Engineer: The target is a bacterial inorganic triphosphatase, with this sequence: MAREIERKFLVTGEEWKKLADKQIHFAQGYLNDIQQPGSKSSVRIRIEGEQANINIKSLEIGLSRDEYEYPVDLDDAKKMLKTLCVGPVIEKIRYYVTFESHIWEIDVFLGDNEGLIVAEVELASEDEALQLPDWAAKEVTEIPRYYNISLSQRPYCNWSDDEKDN

The starting minibinder is: QSERFALSERNYERIREALFENLRRLLRGEITPAQFAARIEVVVEDEMQDAQDRFLRRQRARQ

A model of the two together, with the target as the first chain:
């Protein structure tokens, strides 16, 4: 199975926006409650700009997981996000910034998660050296509340002041 | 050289076929989102088992 290695950081300042190659509006929601007993996967609908996909990720295949992603009709995805999701729809604008040969994905969350900005970078291995740009702040890779699946169940607006202060 | 357990193109195609068949039913209101997810989980599990069986057979043939 392919291994995905990703690090997450909080972001400081606004200067990174000037460095972005592009930005895309994302909206996503989950069709199933993965905390329900017997659930073995997450089923996610995501709109990325003018394109949409359905993503299935197995929860029961150890530390490495297969991910199955297929394009779906945009109008169908809009209907599913409006009427079929469990929990709130997560909206964000994803900015893409290249720094020292890595592509950083900086998510500026909207709606119930407004105020949250999380940067992500994928690495080829756990040992890969990563140079941090000036705008990369506290690393939150090991903090579950910053993950989309956690936000779908408890959005940023419901976080305590301590959780928001990090 | 180690080979990783991997799904074949046929495995992905069968998952896709089942996904879109059930997606059509979901959009028509014939099944619930929970039923949709459960049906897809069964198909994914079956295709994973098929790929694992094929991987193990290949390993034996190479020994």

Analyst: Every structure and outcome here is computed, so the verdicts reflect predictions rather than measured affinities.

Engineer: What does F20→Q do in the binder's first helix?

Analyst: Predicted affinity is about unchanged. F20 lies against target Y70 and V72. Glutamine gives up V72 but stays on Y70 and hydrogen-bonds to it, apparently an even trade. The parent, our best design so far, stays.

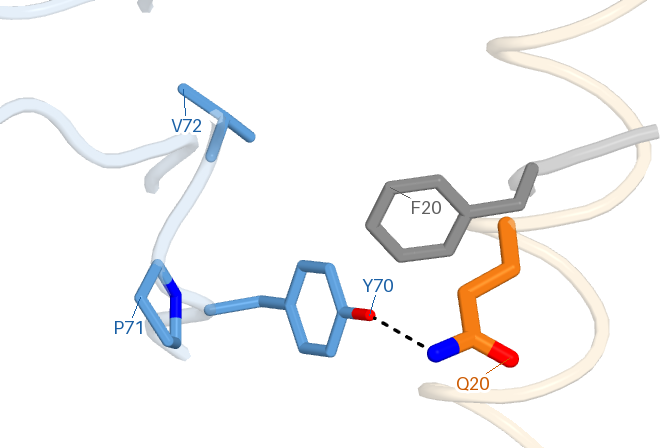
F20→Q near target Y70 and V72, with the old side chain gray, the new one orange and target residues blue. In every panel, a dashed line is a polar contact in that particular model; the discussion ignores those that don't recur across predictions.

Engineer: How about Y12→W with L27→M?

Analyst: Computed binding goes down sharply, with no reliable pose. In the parent, Y12 rests on target Y68 and makes a backbone hydrogen bond with target Y70, while L27 meets target D76 and M80. Tryptophan is bulkier and methionine more flexible, but either could be responsible.

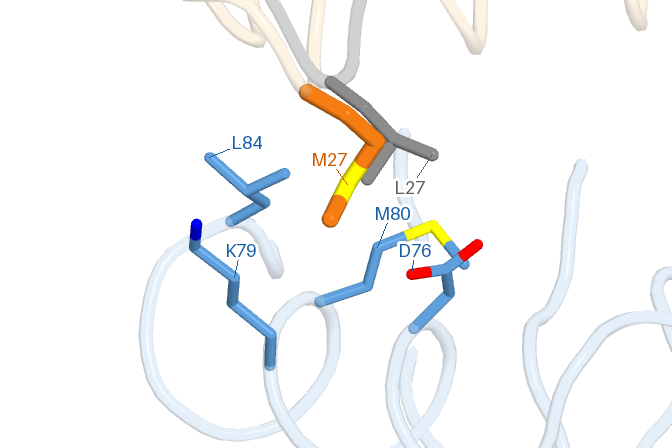
L27→M beside target D76 and M80.

Engineer: And I15→L with E41→Y?

Analyst: The pair is strongly disfavored by the calculation, and its placement is uncertain. I15 sits against target Y68 and Y70. E41, in the second helix, hydrogen-bonds to target S41 and the backbone of K40 and S41. The substitutions alter a hydrophobic shape and a polar anchor together, so their effects can't be separated.

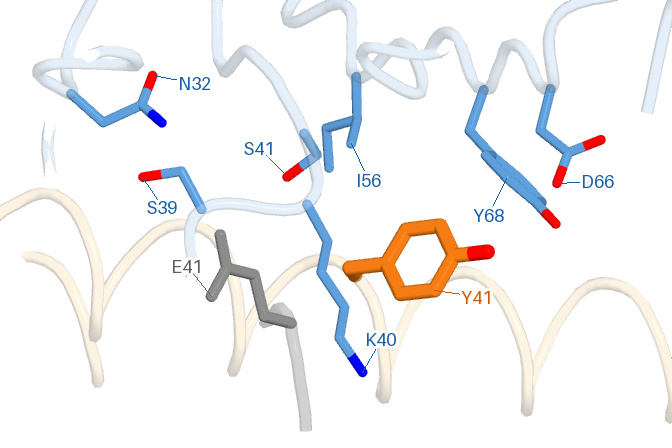
E41→Y near target K40 and S41.

Engineer: Suppose F20→Q comes with E3→A.

Analyst: Computed binding holds roughly level, and the parent stays. Binder position 3, in the opening loop, has no lasting target contact either way. This time Q20 has none either, so its earlier hydrogen bond looks dispensable.

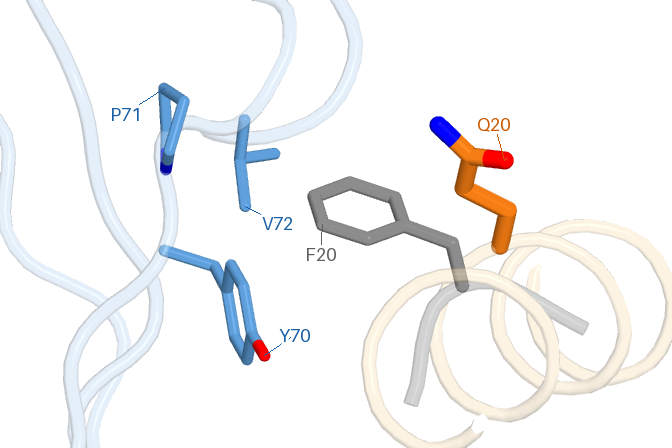
F20→Q beside target Y70 and V72.

Engineer: What happens with R28→G and A37→Q?

Analyst: Predicted affinity decreases greatly, and no dependable pose emerges. R28 has no steady target contact, but glycine could loosen the first helix. A37, in the second, touches target N32, where a long polar side chain may fit poorly. Both explanations are conjecture.

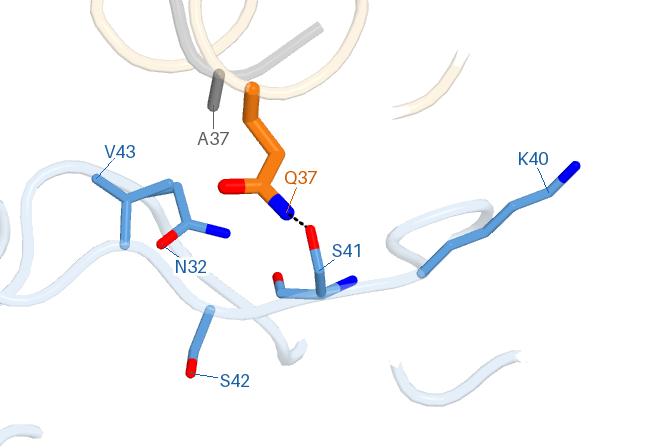
A37→Q near target N32 and V43.

Engineer: What about R4→A with R16→L?

Analyst: This step is expected to reduce affinity severely, leaving the pose unresolved. Binder R4 only grazes target M1 and R3, whereas R16 lies against target Y70. Arginine suits an aromatic face, which makes R16 the likelier loss, though it isn't isolated.

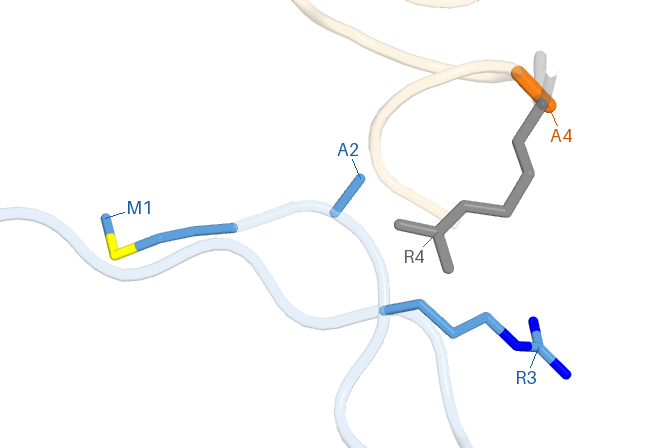
R4→A near target M1 and R3.

Engineer: And L26→F alone?

Analyst: Computed binding goes down. L26, late in the first helix, contacts target L84. Phenylalanine is also hydrophobic, so its larger, rigid ring may be the difficulty, but there is no trustworthy pose to confirm that.

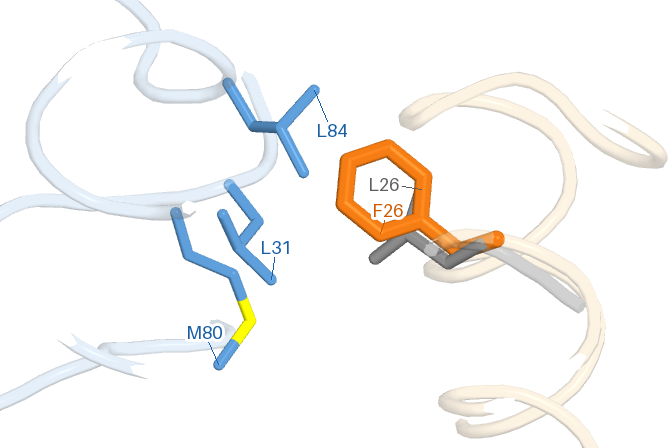
L26→F near target M80 and L84, with the variant laid onto the parent's pose.

Engineer: What comes of F5→P with A37→V?

Analyst: Predicted affinity increases, and this becomes the parent. F5 had no steady contact, but P5 meets target L63, as does binder M48 now. V37 keeps target N32 and adds L31 and V43, while binder P33 lets go of L31 and binder F36 of V43. Valine plausibly fills that hydrophobic patch, and proline may steady the loop, but the credit belongs to the pair.

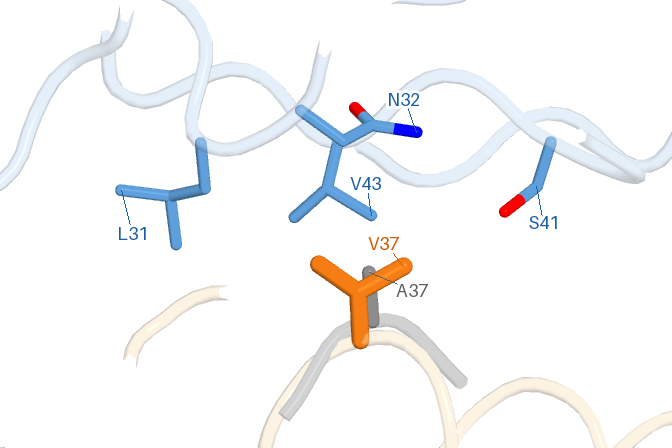
A37→V among target L31, N32 and V43.

Engineer: How does I15→L fare with L26→E?

Analyst: The calculation disfavors it heavily and gives no credible pose. Glutamate puts a charge where L26 met hydrophobic target L84, which is probably costly. However, I15→L, beside the target's tyrosines, has now appeared in two disfavored pairs and may contribute.

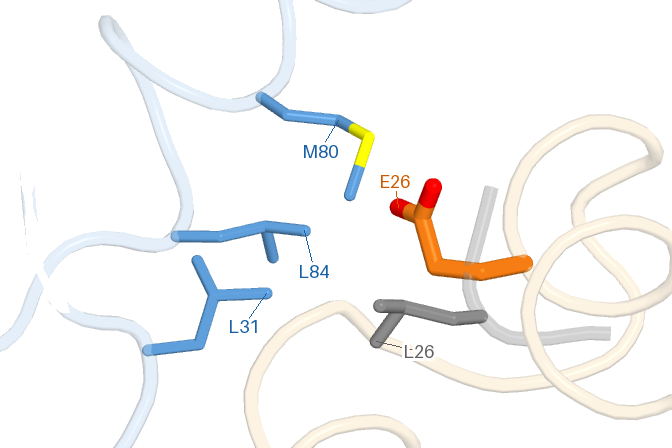
L26→E near target M80 and L84.

Engineer: What does P33→I do at the start of the second helix?

Analyst: It is expected to reduce affinity. Isoleucine keeps target L84 and adds L31, but binder V37 loses L31, P5 loses target L63, and L27 loses a backbone hydrogen bond that the parent makes with target K79. Binder R4 also approaches the like-charged target R3. Proline suits a helix start and may help seat the whole binder.

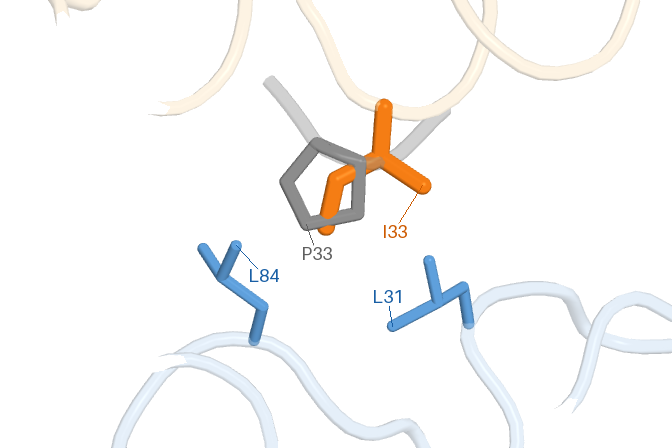
P33→I beside target L31 and L84.

Engineer: And L27→I with I40→M?

Analyst: Predicted affinity decreases. Binder M40 rests on target I56, which I40 only brushed. I27 keeps target D76 and M80 but lacks the backbone hydrogen bond to K79. Binder P5, F20 and V37 also slip off target L63, V72 and L31, respectively. One closer contact apparently can't offset these losses, whichever substitution causes them.

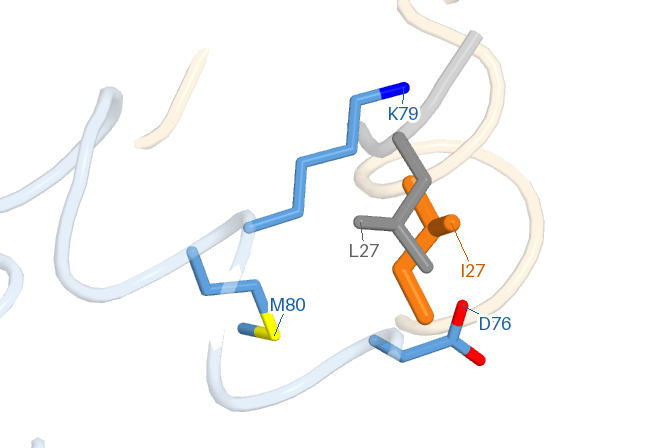
L27→I near target D76, K79 and M80.

Engineer: What about A6→S with Y12→L?

Analyst: This step is favored by the calculation and is carried forward. Binder position 6 has no steady target contact before or after. L12 stays on target Y68 but drops the backbone hydrogen bond with Y70. Leucine may fit more comfortably, though the contacts don't explain the gain and serine could matter.

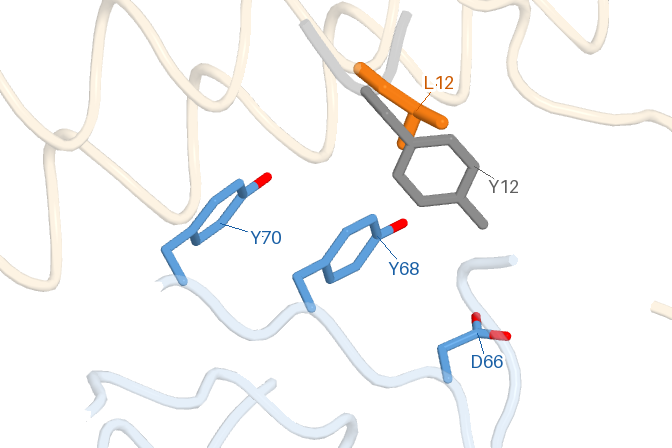
Y12→L beside target Y68 and Y70.

Engineer: What does E41→Y do by itself on this parent?

Analyst: Computed binding goes down steeply. Tyrosine lies against target K40 and S41 and hydrogen-bonds to N32 and the S41 backbone, while binder L7 gains target L63. But glutamate's bonds to the K40 backbone and the S41 side chain disappear. A carboxylate seems much better matched to these donors, which could also explain the earlier result with I15→L.

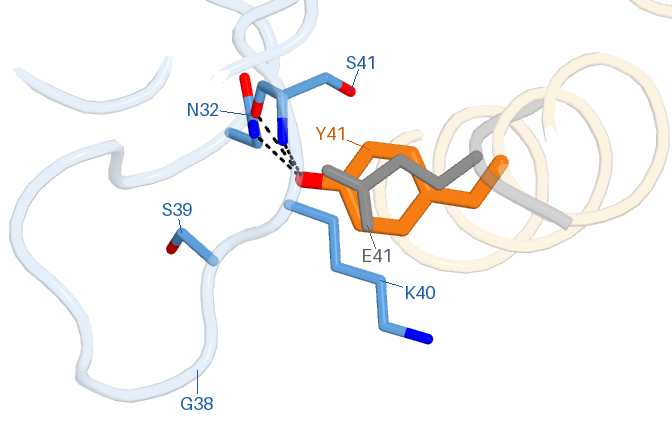
E41→Y among target N32, K40 and S41.

Engineer: And V44→I, in the second helix?

Analyst: It is expected to enhance affinity, and it joins the parent. Both side chains contact target Y68. With no new partner, the likely reason is that isoleucine's extra carbon covers the ring better.

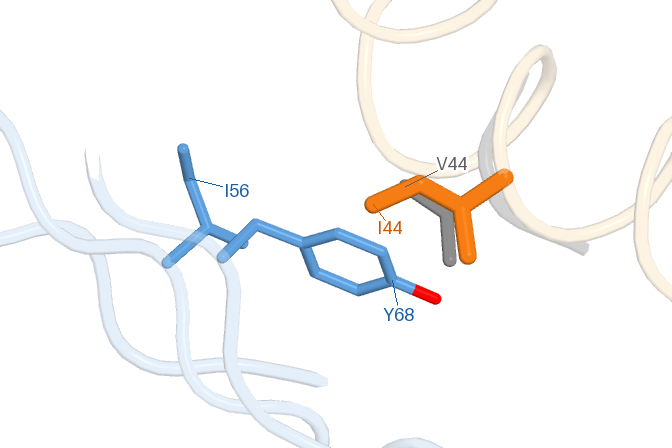
V44→I near target I56 and Y68.

Engineer: Then what about I44→T?

Analyst: Predicted affinity decreases. Threonine still touches target Y68, and binder I40 gains target I56. Threonine is branched like isoleucine but smaller and polar, which suggests that this position rewards hydrophobic surface.

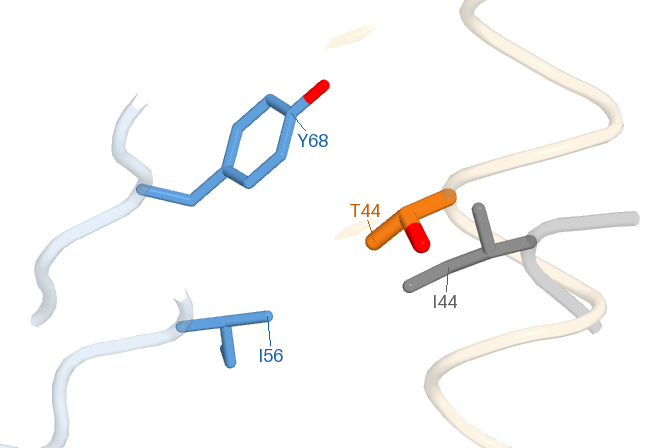
I44→T near target I56 and Y68.

Engineer: How do L12→V and I44→E fare together?

Analyst: They are strongly disfavored by the calculation. The shorter V12 leaves target Y68 and only skims Y70. E44 stays on Y68 but brings a charge to it, and binder E41 no longer nestles against target S41. Both substitutions plausibly weaken hydrophobic cover of Y68, in unknown shares.

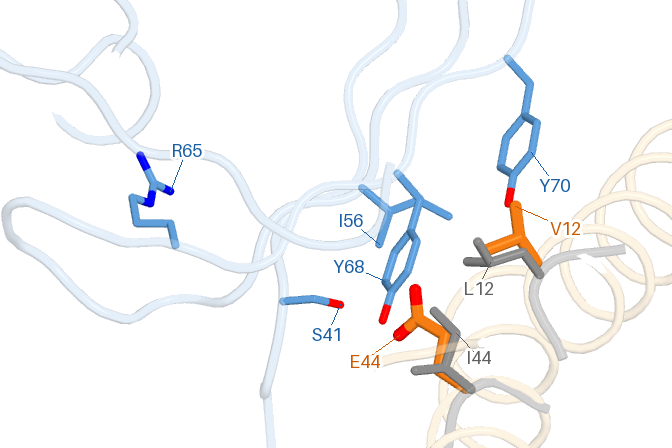
L12→V and I44→E around target Y68 and Y70.

Engineer: And R4→N with R16→W?

Analyst: Computed binding goes down a long way. Binder position 4 loses only a glancing contact with target S64. W16 remains on target Y70, but binder F20 comes off it, perhaps crowded by the large ring. Both steps replacing R16 also replace R4, so neither arginine is singled out.

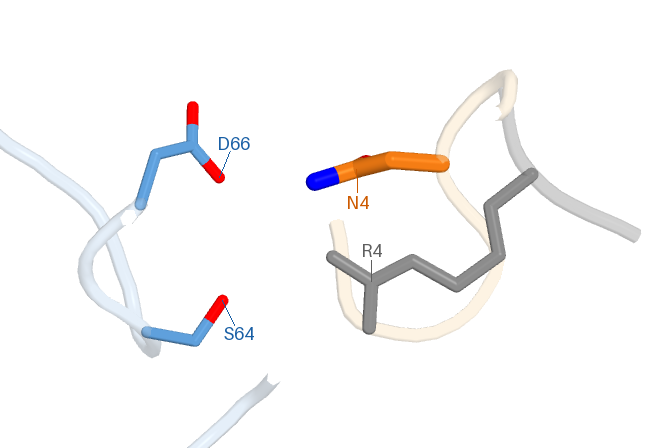
R4→N near target S64 and D66, with the old binder laid onto the new pose.

Engineer: Which design comes out best?

Analyst: The one carrying F5→P, A6→S, Y12→L, A37→V and V44→I. Its predicted binding is far better than the start's, and its modelled interface is confident. Its sequence is: QSERPSLSERNLERIREALFENLRRLLRGEITPAQFVARIEVVIEDEMQDAQDRFLRRQRARQ

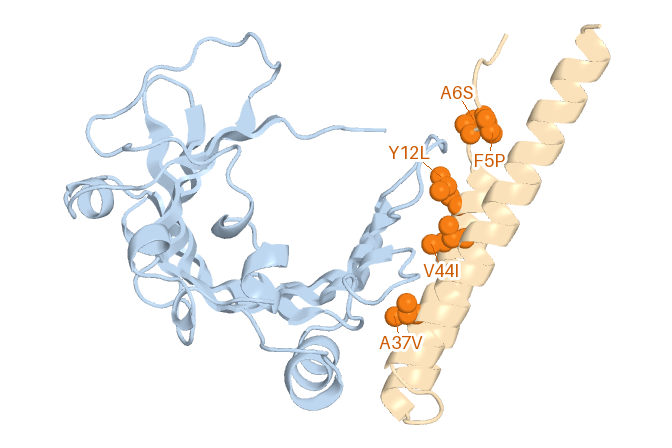
The final complex, with the target pale blue, the binder pale orange and the side chains that differ from the start as orange spheres.

Engineer: So what does this target want from a binder?

Analyst: The predictions favor mostly aliphatic cover over the target's strands. Binder L7, L12, I15 and I44 meet target Y68, with isoleucine preferred to valine or threonine at 44. R16, L19 and F20 meet target Y70, though position 20 tolerates glutamine. Binder L23, L26, L27 and P33 lie along the target helix bearing M80 and L84. F36 and V37 cover target L31, and M48 reaches target L63.

At the polar edge, they favor binder glutamates: E41 hydrogen-bonding to target S41, and E45 forming a salt bridge with target K40, although position 45 was never varied.

They argue against phenylalanine at 26, tyrosine at 41 and isoleucine in place of P33. Less certainly, since the evidence comes from paired substitutions, they disfavor charges at 26 or 44 and replacing the arginines at 4 and 16. A new contact is no guarantee of better predicted binding when existing ones are lost.